Scientist: Our target is the RCK C-terminal domain of PBPRA2144, a putative transport protein from Photobacterium profundum. The site spans several strands and their neighbouring loops, and the binder is a nanobody.

The target sequence is: KEAEEFEVQNGHKKQNLHTLNVAIRNPNLNGLQLKDVPALAEGDIVCSRLKRGEKLHVPRPDTRIETNDLLHLVGAKHALEKARLVIGE

Our starting baseline is: QVQLVESGGGLVQPGGSLRLSCAASGFTVIDADLYWVRQAPGKGPEWLSHMAAGGDETKYTDSVKGRFTISRDNAKNTLYLQMNSLKPDDTAVYYCVAEPDWRSGELYWGQGTQVTVSS

Computed backbone of the complex, before any changes:
Amino acid sequence: KEAEEFEVQNGHKKQNLHTLNVAIRNPNLNGLQLKDVPALAEGDIVCSRLKRGEKLHVPRPDTRIETNDLLHLVGAKHALEKARLVIGE
Amino acid sequence: QVQLVESGGGLVQPGGSLRLSCAASGFTVIDADLYWVRQAPGKGPEWLSHMAAGGDETKYTDSVKGRFTISRDNAKNTLYLQMNSLKPDDTAVYYCVAEPDWRSGELYWGQGTQVTVSS
């Protein structure tokens, strides 16, 4: 993984910021505000979208999440991988 | 085709200020999620600030909160980062990053502008 990053010569193309869609499957997160989700706060991750059913939202830090919400996350690959393990599968 | 061009970097003393600009073309900045990201030598990228598509919602990482301000000028199709109270630890290449369509998940990067904070 780190070796692939060294192969990118233009220095900024596809550097280390990735996107990930994750569904909330951990029931212990139901009802929390986004700002209080540890994996998101600790990982320097931005949640840019929240999809609930067919409705799409631009969430705020105080937005409450529910089981089965789909989150669009932006951050470093390792941070996103950790968040995925905590939030869903 | 999406292009982002940063400017405004330079050498500044600790405690000083700089304003970075990011001129965008190929998309309309109000429609995109916009980010400032920095990368110091030998380190991974650190996102600093996010401005959400369609509105004025902003977020900041803790290390820059209160010192840096993201803003957008829709008429000039330009993103800004006002940086105050600069510290040597802020030394890095600063990039603007755009996500014009969250469904694709594609991120477009500018070329970067160097900010050096040194006494």

Colleague: Every structure and binding change here is a model's prediction, not a measurement. Numbering runs sequentially along each chain, without an antibody scheme.

Scientist: Does mutating the binder with D33E and G55T strengthen its hold?

Colleague: No, predicted binding stays roughly where it was, so the baseline stands. In CDR1, the longer glutamate keeps the salt bridge to target R49 and adds packing against it. Position 55 in CDR2 makes no steady contact either way.

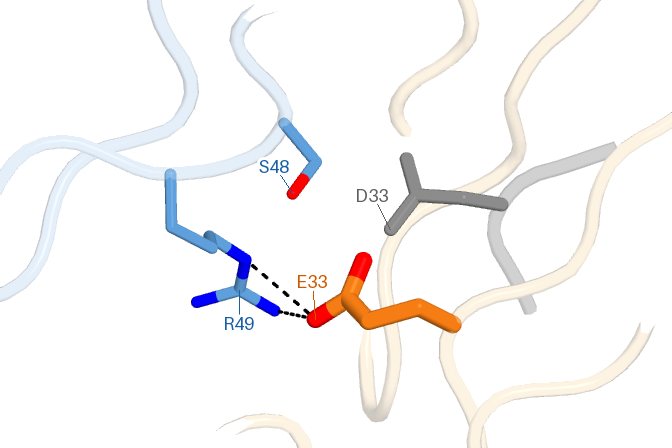
D33E beside target S48 and R49, with the old side chain gray, the new orange and target residues blue. Dashes in these pictures mark polar contacts in a single prediction; only those that persist from model to model count as bonds in the text.

Scientist: Is binding preserved in the candidate with A53D and L107S?

Colleague: No, it's predicted to fall. L107 in CDR3 lay against target L17 and T19, while A53 in CDR2 grazed target R49 and V58. No reliable pose emerges, so lost hydrophobic packing is only a possible cause.

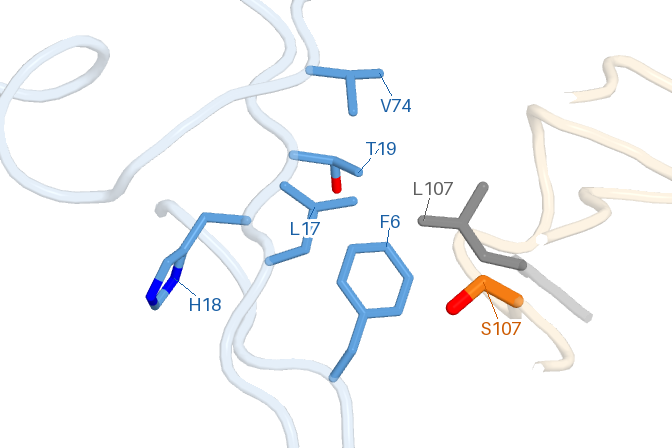
L107S beside target L17, H18 and T19.

Scientist: Do E57L and V97L improve complementarity?

Colleague: No, modelled binding is about the same. In CDR2, L57 gives up the salt bridge to target R60 but rests against it and V58, perhaps an even trade. L97 in CDR3 only brushes target L17.

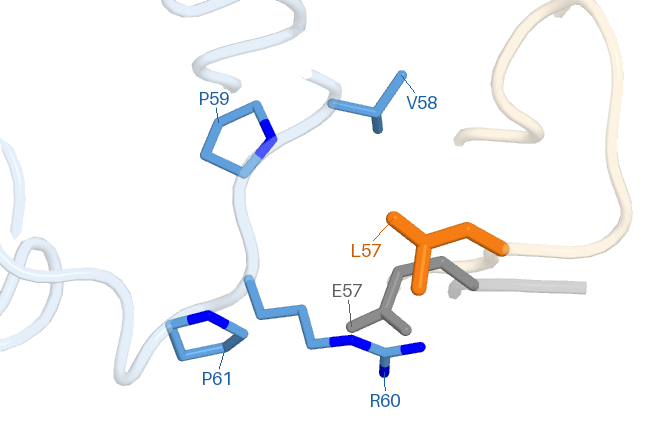
E57L beside target V58 and R60.

Scientist: Do G55T, T58V and G105N reduce affinity?

Colleague: No, predicted affinity seems steady. G105 in CDR3 skimmed target T19, and asparagine hydrogen-bonds to it in a shifted pose, without evident benefit. The CDR2 mutations make little or no contact. The starting design remains the baseline.

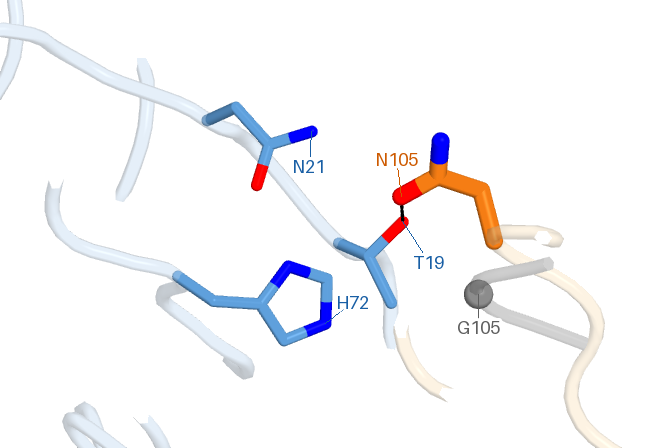
G105N beside target T19, N21 and H72.

Scientist: Does D33E with W102M strengthen the hold?

Colleague: Yes, predicted binding strengthens, making this the baseline. E33 again adds packing to its salt bridge with target R49. In CDR3, methionine keeps tryptophan's contacts with target R49 and H72 but loses L56. The pose shifts, and binder Y35 hydrogen-bonds to target S48. Flexible methionine may fit more easily, though neither mutation is tested alone.

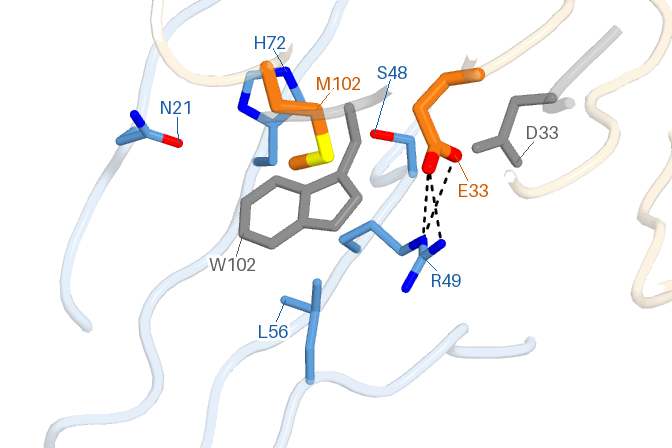
W102M and D33E beside target R49, L56 and H72.

Scientist: Is binding preserved with E57D and E99D?

Colleague: No, it drops sharply in the prediction, leaving no dependable pose. E57 lay against target V58, and E99 in CDR3 hydrogen-bonded to target H72. Aspartate keeps the charge but may be too short to reach that histidine.

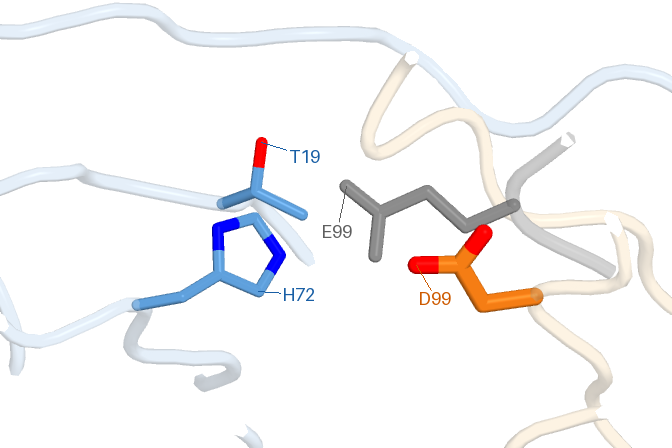
E99D beside target T19 and H72.

Scientist: Do A52L and Y108F improve the fit?

Colleague: No, computed binding is far worse, and the pose is uncertain. A52 in CDR2 sat against target V58, where leucine may lack room. Y108 in CDR3 had no steady contact, but could matter indirectly.

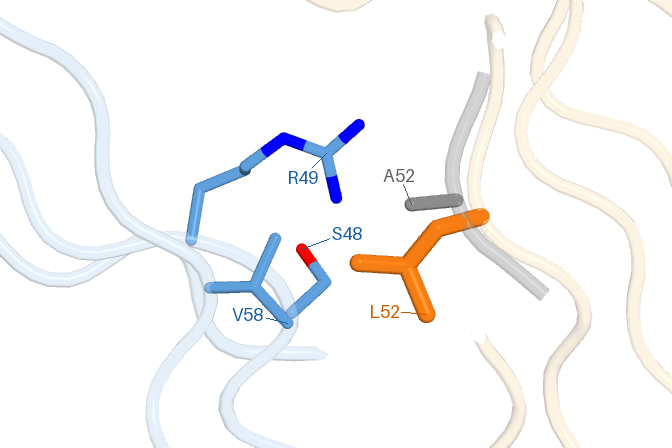
A52L beside target S48, R49 and V58.

Scientist: Do A53T and E99P lower affinity?

Colleague: Yes, predicted affinity falls steeply, with no trustworthy pose. A53's backbone hydrogen-bonded to target R49. Proline cannot replace E99's hydrogen bond to target H72, and its rigid ring may also distort CDR3.

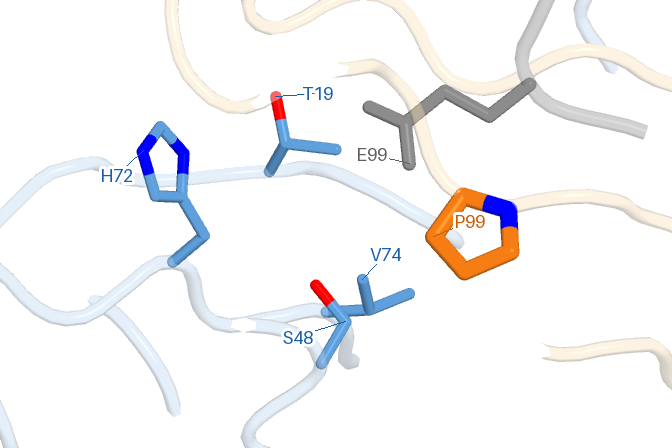
E99P beside target T19, H72 and V74.

Scientist: Do Y35F and E57D tighten the binder's grip?

Colleague: Yes, modelled binding strengthens, and both mutations join the baseline. In CDR1, phenylalanine loses tyrosine's hydrogen bond to target S48, keeps the packing with S48 and V74, and adds V46. Those valines plausibly suit a nonpolar ring. D57 still touches target V58, which suggests E99D caused the earlier loss.

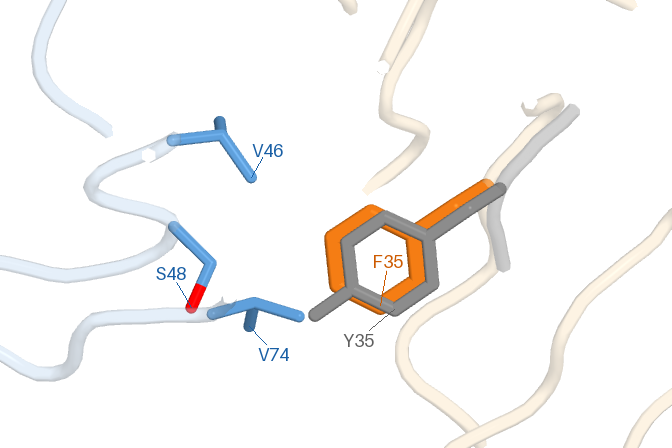
Y35F beside target V46, S48 and V74.

Scientist: Does binding survive M102Q and L107N?

Colleague: No, it's predicted to be much reduced. M102 lay against target R49 and H72, and L107 against target L17, H18 and T19. Polar amides probably replace that packing poorly, though there's no reliable pose to inspect.

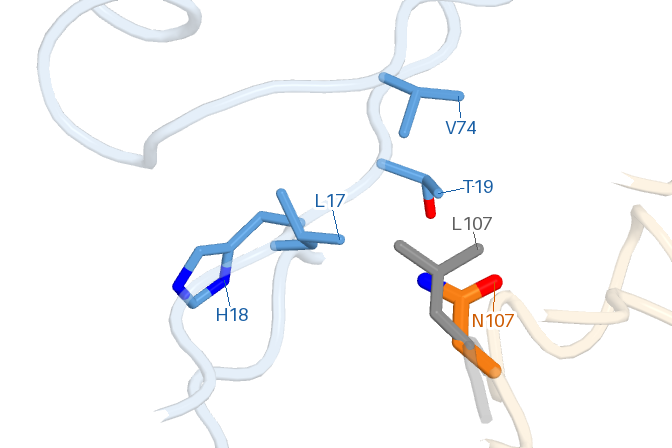
L107N beside target L17, H18 and T19.

Scientist: Do F35W and D57E improve complementarity?

Colleague: No, computed binding worsens greatly, and the pose is unresolved. Earlier baselines tolerated E57, so suspicion falls on tryptophan, which may be too large for F35's place against target V46, S48 and V74.

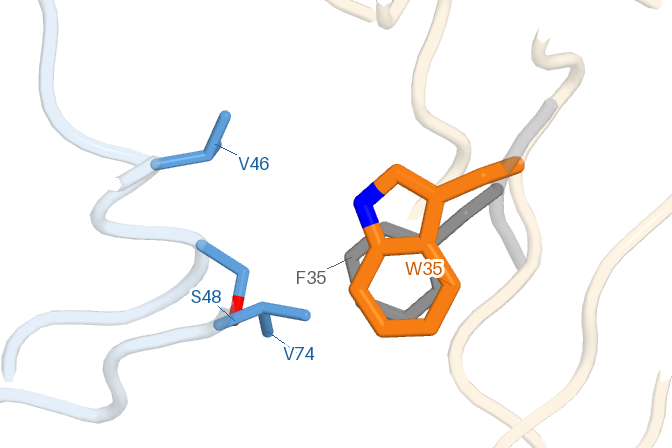
F35W beside target V46, S48 and V74.

Scientist: Do E33L, A53G and G105F reduce affinity?

Colleague: Yes, expected affinity drops sharply, and the candidate docks differently. L33 loses the salt bridge to target R49 and meets V46, S48 and V74. Position 53's backbone bond moves from target R49 to R60, and position 105 leaves target T19 for R49, L56 and H72. The new packing apparently cannot compensate.

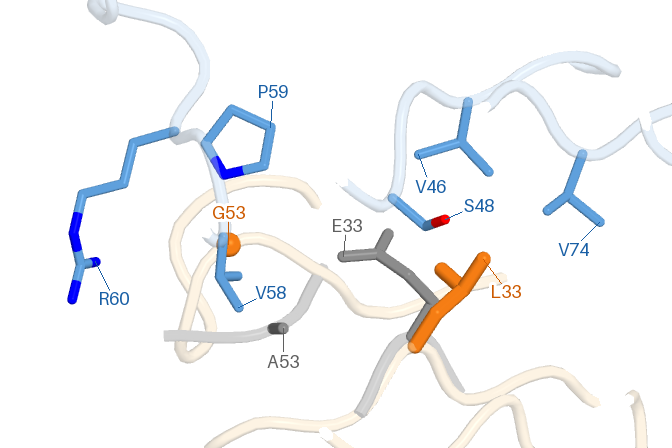
E33L and A53G near target V46, S48, R60 and V74, with the old binder laid onto the new pose.

Scientist: Do D57Y and G105I strengthen the hold?

Colleague: No, predicted binding gets far weaker, with no dependable pose. D57 touched target V58, and G105's backbone hydrogen-bonded to target T19. Added bulk could disturb either contact.

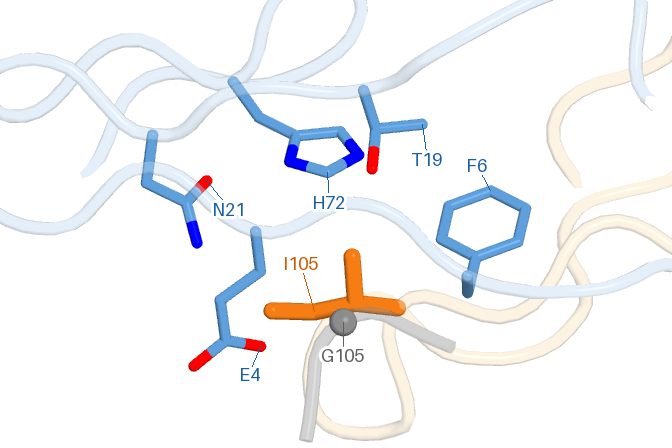
G105I beside target T19, N21 and H72.

Scientist: Is binding preserved in the candidate with F35V and G105A?

Colleague: No, the model has it greatly reduced and the pose uncertain. Valine probably underfills F35's space against target V46, S48 and V74. Alanine might disturb the backbone bond to target T19, although an earlier baseline tolerated asparagine there.

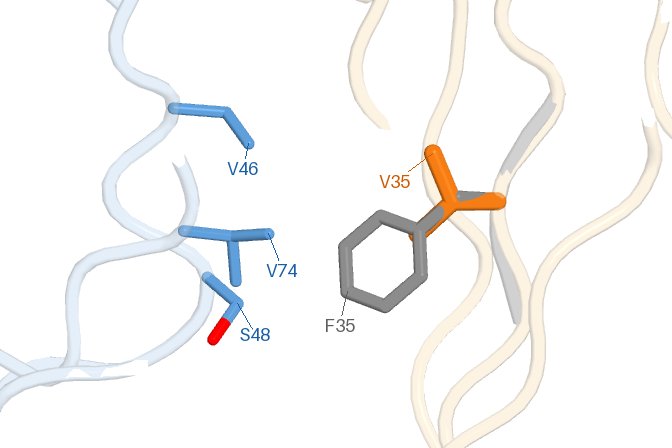
F35V beside target V46, S48 and V74, with the candidate laid onto the baseline's pose.

Scientist: Do K59H, P100L and R103E improve the fit?

Colleague: Yes, predicted binding improves, giving a new baseline. K59 in CDR2 hydrogen-bonded to the target backbone at C47, S48 and P59. Histidine keeps the bond to target P59 and packs against V46 and S48. In CDR3, position 100 still makes no steady contact, while E103 now grazes target N21. The pose shifts, so binder M102's backbone bonds to target N21 and binder G105 loses its bond to target T19. No single mutation can take the credit.

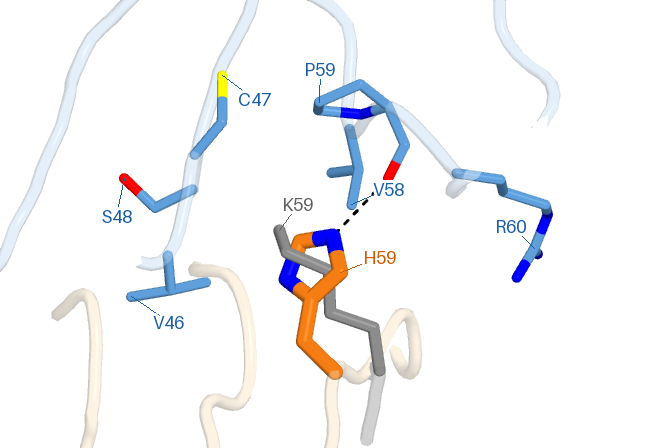
K59H beside target V46, C47, S48 and P59.

Scientist: Do E33W and G105L lower affinity?

Colleague: Yes, modelled affinity falls a long way. Tryptophan trades the salt bridge with target R49 for contacts with V46, S48 and V58, while L105's backbone bonds to target T19. The pose shifts and binder H50, A53 and D57 lose contacts, so the losses seem to outweigh the gains.

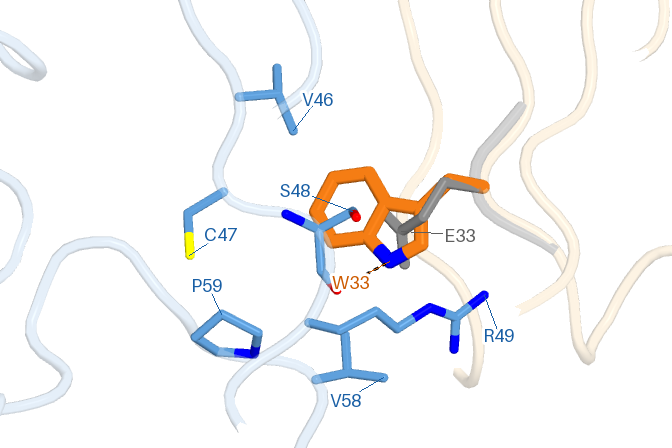
E33W near target V46, S48, R49 and V58, with the old binder laid onto the new pose.

Scientist: Do A53V, E99L and G105W strengthen binding?

Colleague: No, it's predicted to be far weaker, without a reliable pose. Leucine cannot supply E99's hydrogen bond to target H72. Valine near target R49 and tryptophan near target T19 may also crowd the interface.

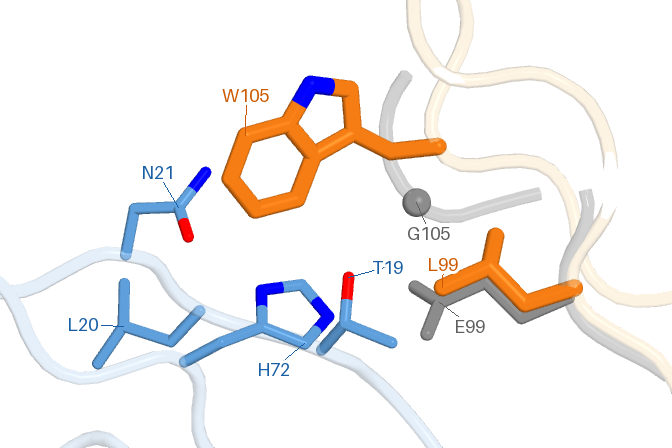
G105W and E99L near target T19, N21 and H72, with the candidate laid onto the baseline's pose.

Scientist: Which candidate comes out best overall?

Colleague: The one carrying D33E, Y35F, E57D, K59H, P100L, W102M and R103E. Its predicted binding is far better than the starting design's, and its interface is modelled confidently.

Its sequence is: QVQLVESGGGLVQPGGSLRLSCAASGFTVIDAELFWVRQAPGKGPEWLSHMAAGGDDTHYTDSVKGRFTISRDNAKNTLYLQMNSLKPDDTAVYYCVAELDMESGELYWGQGTQVTVSS

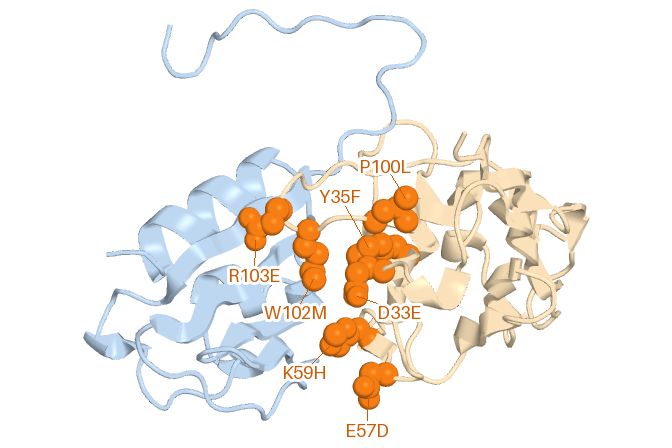
The final complex, with the target pale blue, the binder pale orange and side chains that differ from the start as orange spheres.

Scientist: So what does this target want from a binder?

Colleague: The predictions favor an acidic side chain at binder position 33 to pair with target R49, and glutamate at 99 to reach target H72. Around these they favor closely fitted packing: F35 on target V74, H59 on target V46 and S48, M102 across target R49, L56 and H72, and L107 on target L17 and T19. The framework contributes too, with W47 on target I45 and V46, and W109 on target Q15 and L17. Binder position 57 is more forgiving, accepting either acid or leucine.

They favor keeping binder positions 52 and 53 small, and glycine at 105, where asparagine was also tolerated. They disfavor removing the acid at 33, replacing E99, making 102 or 107 polar, greatly resizing 35, or putting hydrophobic bulk at 105. Because the mutations come in groups, each of these preferences remains an inference.